Q: What surface does this nanobody cover on its target, the single-stranded DNA-binding protein of Enterobacteriaceae? Here are the sequences, each numbered sequentially rather than by an antibody scheme.

Target: MAKGINRVTLVGYLGQEPKIFREAEIAVAKLSLATSEEWTDKLTGEEKKQTEWHHVTLFGKLADVAEKFLHTGSLIFVEGQLQTHRWKDQSDIERYTTEIVVKHGGTMQMLGQATGTQSELLASSPIDFDEDA

Starting nanobody: QVQLQESGGGLVQPGGSLRLSCAASGRTSNFLLMSWFRQAPGKEREFVAVARWSGDFAFYADSVQGRFTVSRDDAKNTVYLQMNSLKPEDTAVYYCAILRTLSSGGSYQYWGQGTQVTVSA

This is the structural model for those sequences.
């Protein structure tokens, strides 16, 4: 029995190649997705830009699509839900990662590919996924 | 199942405006995403704009941001692309694409045949 609404919509560019995991019959793709926001600082008049990196997880057929067709710089639409999990790093420190998980009821849609300048920007700050996750 | 027909293209001078229409026919319920793409001669098809059918969400390619606007008329099952401040670089065949809900995902389900836009002095 679900209580509340947990839904995320993103459009952004992949920062690295999808990481594909396959066990038994289930494919999983983990994506590093960038979204950016720009504004003018009211106090200084300076233009500002902020990029947010998102962990996106795809399953099944969408993971197969990601493996075959998505690359660094791909532009995608994603609709999924937030899921936070706990893990320990190499120094045995507790860490939390929030992902956007695309399950039944969500989707991913390919929109295109970044051009030269955007590809250079995206390569500067990809996030890594925990290989055990 | 769904057929899309673009219209409204033509020849326009730089700085001018055009409004493209994409009329959907056939099984026209449960649309999720509506998008516009374009292809200039000798170039690959490129993304122009996407909007979620229900809601105010829209996203535009950098090259058209602030000049182009996507909208829809649910009663007419029609998607529009308002193109303002047109430049010669906007010359292309423009295609609309629609994804319905409960799609298996990954690629747009339905595409139009395209309409030519030419921007020249």

A: Mostly a sheet face, where the target's hydrophobic V11, L75, F77 and L111 lie near its polar T9, E79 and Q109. The binder's CDR2 and framework lie across it, while CDR3 hydrogen-bonds to the backbone of the target's M108 and M110. All structures and binding effects here are computed, and none has been tested by experiment.

Q: The binder's L32 in CDR1 grazes the target's E79 and T107. Its R52 in CDR2 forms a salt bridge with E79 but sits near the target's R7. Would L32→F/R52→K change binding?

A: Yes, predicted binding is stronger, and this mutant becomes the parent. F32 rests against the target's F77, E79 and T107. K52 keeps the salt bridge, touches F77 and is no longer close to R7. Fuller packing and less charge repulsion could both contribute.

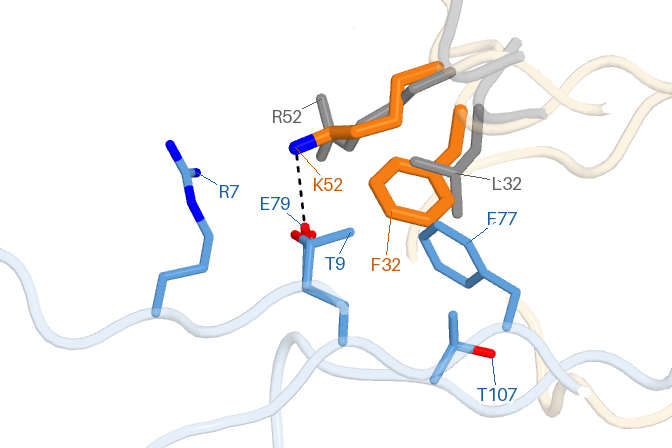
L32→F/R52→K near the target's R7, T9, F77, E79 and T107, with old side chains gray, new ones orange and target residues blue. Only one of the repeated predictions is pictured each time, with dashes for its possible hydrogen bonds; only those that persist from model to model count as bonds in the text.

Q: The binder's F57 in CDR2 covers the target's T9, V11 and F77, while L99 in CDR3 brushes T107 and Q109. Does F57→M/L99→F help or harm?

A: It harms predicted binding, so the parent stays. F99 reaches the target's Q109 and L111, but M57 loses T9. The binder shifts, and its G106 loses hydrogen bonds to Q109 and M110, which may outweigh the new packing.

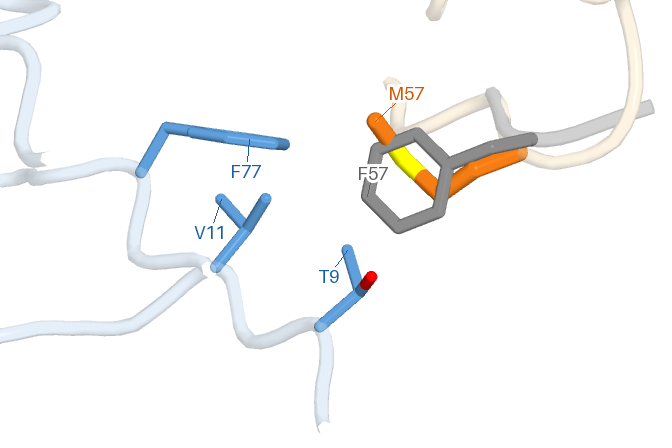
F57→M by the target's T9, V11 and F77, with the old binder laid onto the new pose.

Q: The binder's L33 in CDR1 contacts the target's F77 and Q109, and its G106 in CDR3 hydrogen-bonds to M108, Q109 and M110. Is L33→T/G106→Q worse at binding than the parent?

A: Yes, far worse in the prediction. T33 keeps F77 and hydrogen-bonds to Q109, but the pose shifts and Q106 makes no lasting contact. Glycine may allow a close backbone approach that a side chain obstructs.

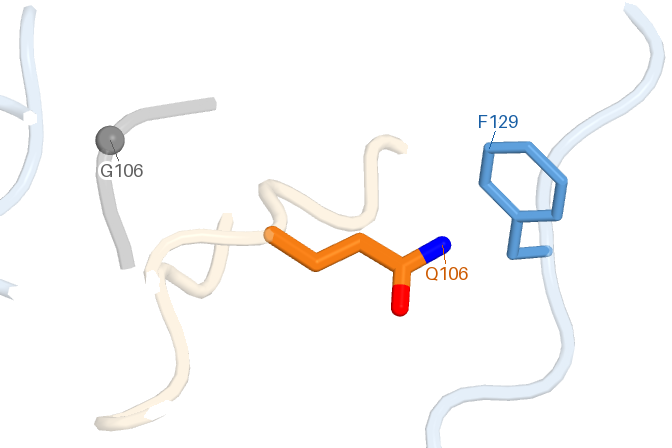
G106→Q with the target's F129, the old binder laid onto the new pose.

Q: In CDR3, L99 lightly meets the target's T107 and Q109, and S104 lies against its K61. Does L99→V/S104→T strengthen or weaken the complex?

A: Neither, by the prediction, and the parent stays. The pose shifts, with V99 skimming the target's Q109 and T104 skimming K61 and L62. These conservative replacements seem to alter only marginal contacts.

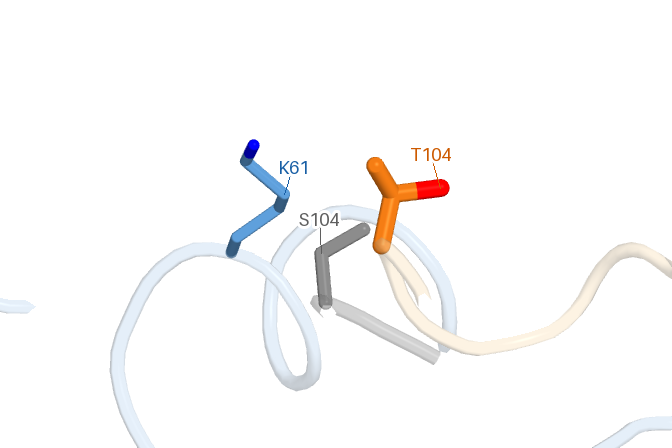
S104→T beside the target's K61.

Q: The binder's F32 touches the target's F77, E79 and T107, and F59 in CDR2 covers V11 and L75. Would F32→L/F59→V bind better or worse?

A: Far worse than the parent, as modelled. The binder sits differently, with L32 keeping only the target's T107 and V59 only V11. The smaller side chains probably leave hydrophobic surface uncovered.

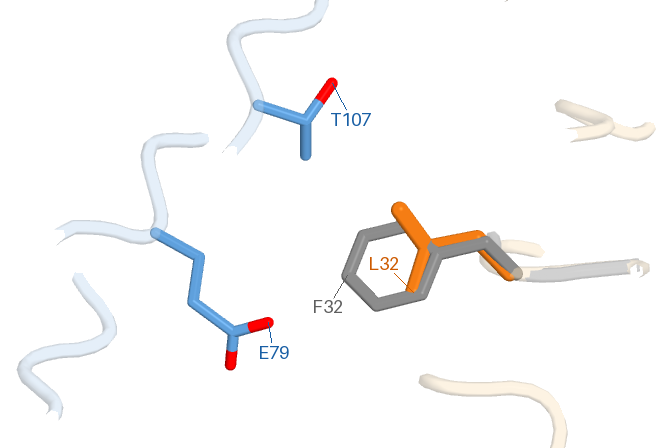
F32→L near the target's E79 and T107, with the old binder laid onto the new pose.

Q: The binder's K52 meets the target's F77 and pairs with E79, while L99 grazes T107 and Q109. Would you expect K52→Y/L99→Y to loosen the hold?

A: Yes, the predicted hold is much looser. No reliable placement emerges, so new contacts are unknown. Tyrosine cannot form the salt bridge, and the added bulk may crowd the interface.

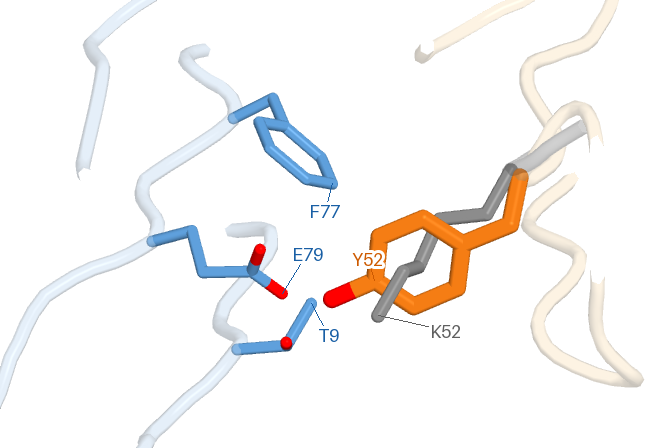
K52→Y laid onto the parent's pose, near the target's T9, F77 and E79.

Q: The binder's F57 lies over the target's T9, V11 and F77, and its G106 pairs with the backbone of M108 and M110. Would F57→Y/G106→Y make any difference?

A: Yes, computed binding is far weaker, and the binder's position is uncertain. A ring in place of glycine could block the backbone pairing, though the added hydroxyl at 57 may also cost something.

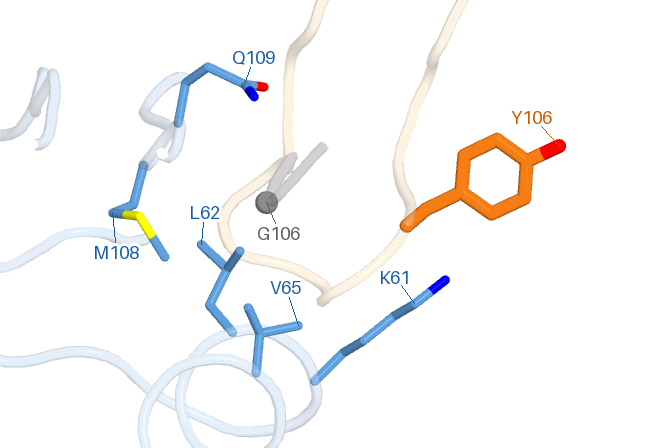
G106→Y laid onto the parent's pose, among the target's K61, L62, V65, M108 and Q109.

Q: In CDR3, S107 brushes the target's Q109 and M110, and Y108 rests on Q109 and L111. Does S107→F/Y108→Q help or harm?

A: Neither, really, in the prediction, so it is not kept. Q108 has no stable contact, but F107 meets the target's G105, G106 and T107. As the pose shifts, the binder's K52 leaves F77 and hydrogen-bonds to T9. Gains and losses may cancel.

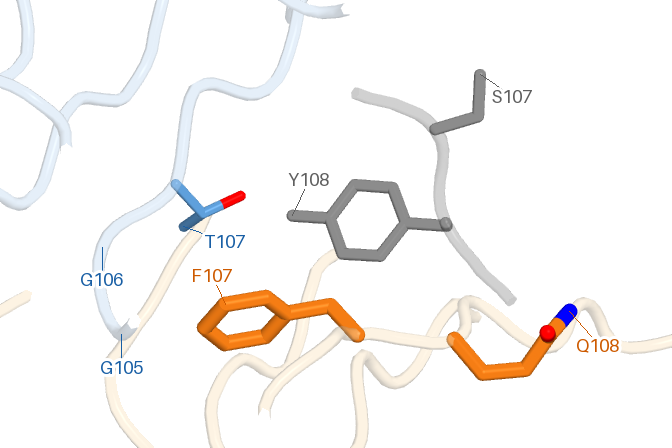
S107→F/Y108→Q with the target's G105, G106 and T107, the old binder laid onto the new pose.

Q: The binder's F59 covers the target's V11 and L75, and its G105 in CDR3 skims L62, T107, M108 and Q109. Is F59→W/G105→Y worse than the parent?

A: No, their predicted binding is comparable, and the parent stays. W59 covers the same residues, while Y105 leans on and hydrogen-bonds to the target's K61. Both rings apparently find room without a net gain.

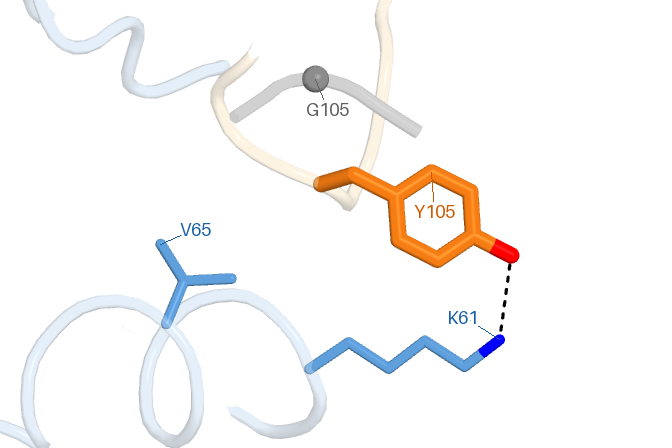
G105→Y near the target's K61 and V65, with the old binder laid onto the new pose.

Q: The binder's F32 contacts the target's F77, E79 and T107, and Y108 contacts Q109 and L111. Does F32→Y/Y108→L strengthen or weaken the complex?

A: It weakens the modelled complex. Y32 keeps its neighbours and adds a hydrogen bond to the target's E79, but L108 loses steady contact and the binder adopts another pose. The new bond seems insufficient to compensate.

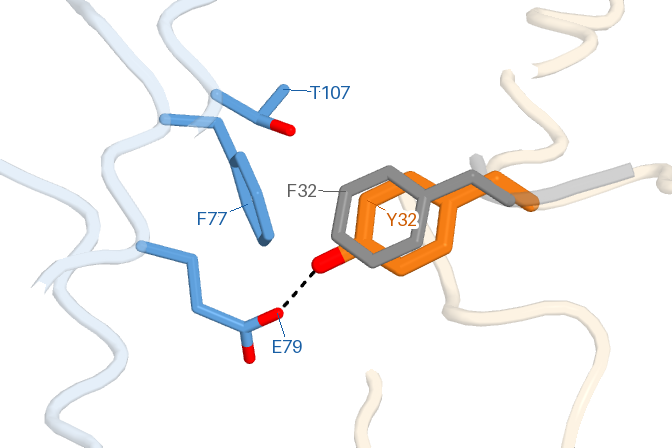
F32→Y by the target's F77, E79 and T107.

Q: Both F32 and F57 of the binder touch the target's F77, with F32 also on E79 and T107, and F57 on T9 and V11. Would F32→M/F57→H bind better or worse?

A: Far worse, by the prediction, with no dependable pose. Polar histidine may suit the target's V11 and F77 poorly, but its effect cannot be separated from methionine's.

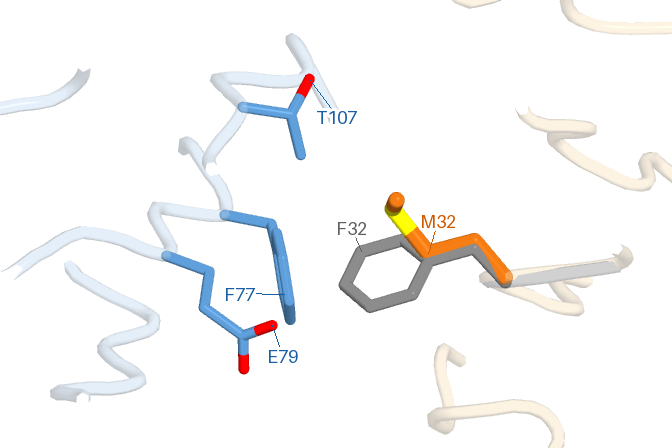
F32→M laid onto the parent's pose, near the target's F77, E79 and T107.

Q: The binder's F32 sits against the target's F77, E79 and T107, while S107 just reaches Q109 and M110. Would you expect F32→K/S107→Q to loosen the hold?

A: No, it is predicted to tighten it, and this mutant becomes the parent. K32 forms a salt bridge with the target's E79 and hydrogen-bonds to its T107 and G105 backbone. Q107 lies against the target's M110. Lysine plausibly suits this polar, acidic spot, though either replacement could supply the gain.

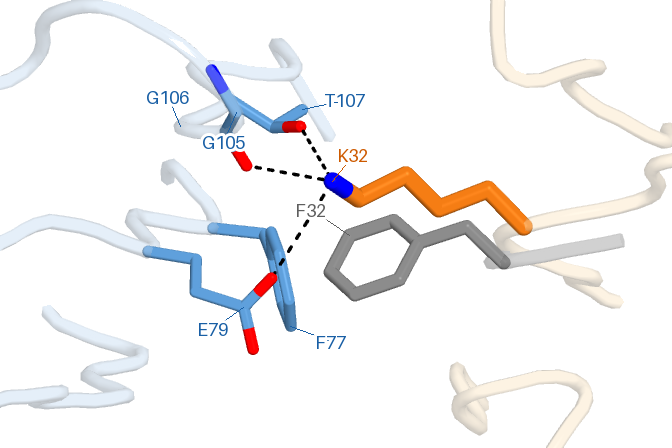
F32→K among the target's F77, E79, G105, G106 and T107.

Q: The binder's F57 and F59 together cover the target's T9, V11, L75 and F77. Would F57→H/F59→L change binding?

A: Yes, it is expected to be far weaker, and no trustworthy pose emerges. A more polar ring and a smaller side chain probably cover this hydrophobic patch poorly.

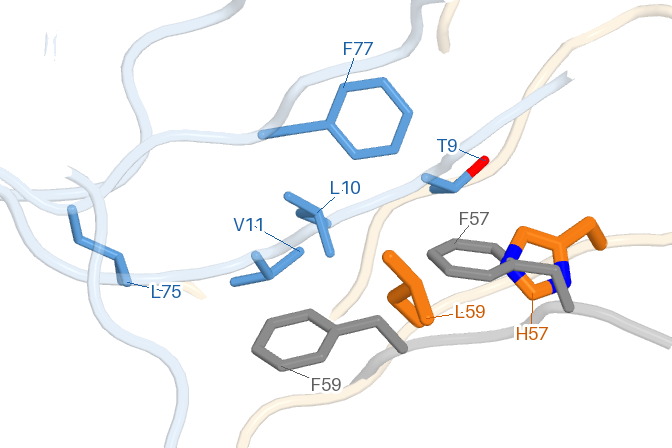
F57→H/F59→L by the target's T9, L10, V11, L75 and F77.

Q: The binder's F59 rests on the target's V11 and L75, while L102 in CDR3 has no regular contact. Does F59→W/L102→S help or harm?

A: It helps predicted binding, giving a new parent. W59 keeps the same partners, S102 stays off the target, and the binder's S104 gains contact with the target's L62. W59 brought no net gain alongside Y105, so serine may matter by altering the loop, but the contacts don't settle it.

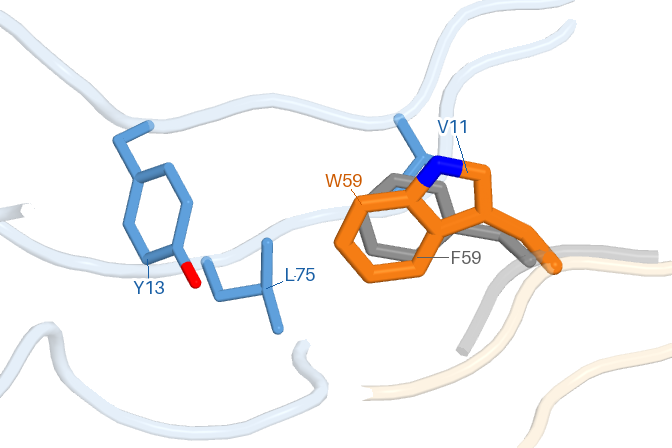
F59→W by the target's V11, Y13 and L75.

Q: The binder's K52 touches the target's F77 and pairs with E79, and its G106 hydrogen-bonds to M108, Q109 and M110. Is K52→R/G106→S worse than the parent?

A: Yes, predicted binding is worse, so the parent stays. In a different pose, R52 keeps the salt bridge and hydrogen-bonds to the target's T9, but S106 merely grazes K61. The lost backbone pairing is a likely cost, even with so small a side chain.

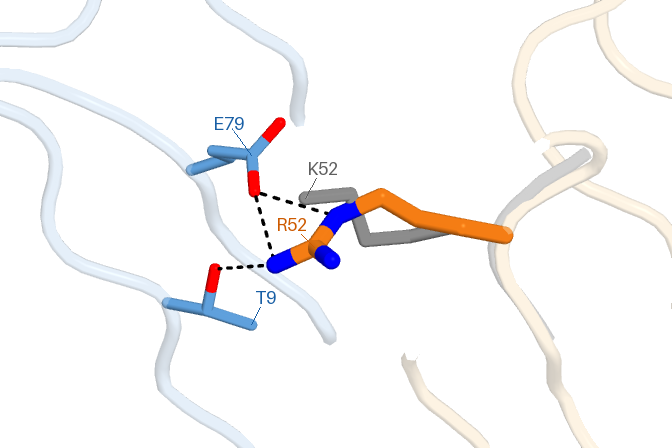
K52→R near the target's T9 and E79, with the old binder laid onto the new pose.

Q: Which design is best overall?

A: The one carrying L32→K/R52→K/F59→W/L102→S/S107→Q. It is predicted to bind far better than the start, with a confidently modelled interface.

Final nanobody: QVQLQESGGGLVQPGGSLRLSCAASGRTSNFKLMSWFRQAPGKEREFVAVAKWSGDFAWYADSVQGRFTVSRDDAKNTVYLQMNSLKPEDTAVYYCAILRTSSSGGQYQYWGQGTQVTVSA

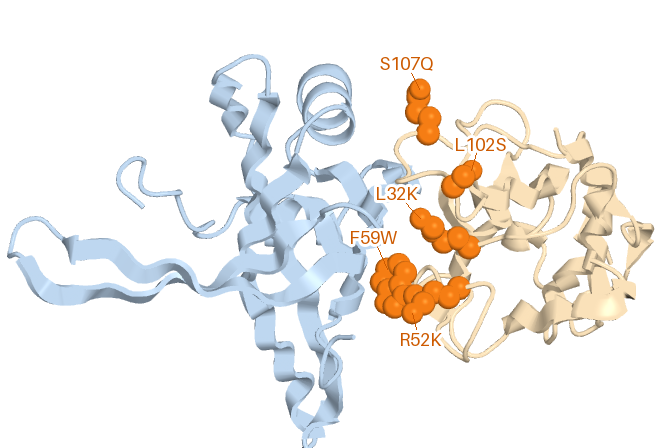
The whole final complex, with the target pale blue, the binder pale orange and side chains that differ from the start as orange spheres.

Q: What does this target want from a binder?

A: The predictions favor hydrophobic cover for the target's V11, L75, F77 and L111. That means phenylalanine at binder position 57 and a large aromatic at 59, supported by L33 and the framework's F37 and F47. They favor glycine at binder position 106, pairing with the backbone of the target's M108 and M110.

Near the target's E79, they favor lysines at binder positions 52 and 32. In the final model, K52 makes the salt bridge, while K32 hydrogen-bonds to the target's T107. The binder's Q107 and Y108 add contact with the target's M110 and Q109.

They argue against any side chain at binder position 106, replacing F57, shrinking 59 or losing the positive charge at 52. Because all replacements come in pairs, these preferences remain inferences.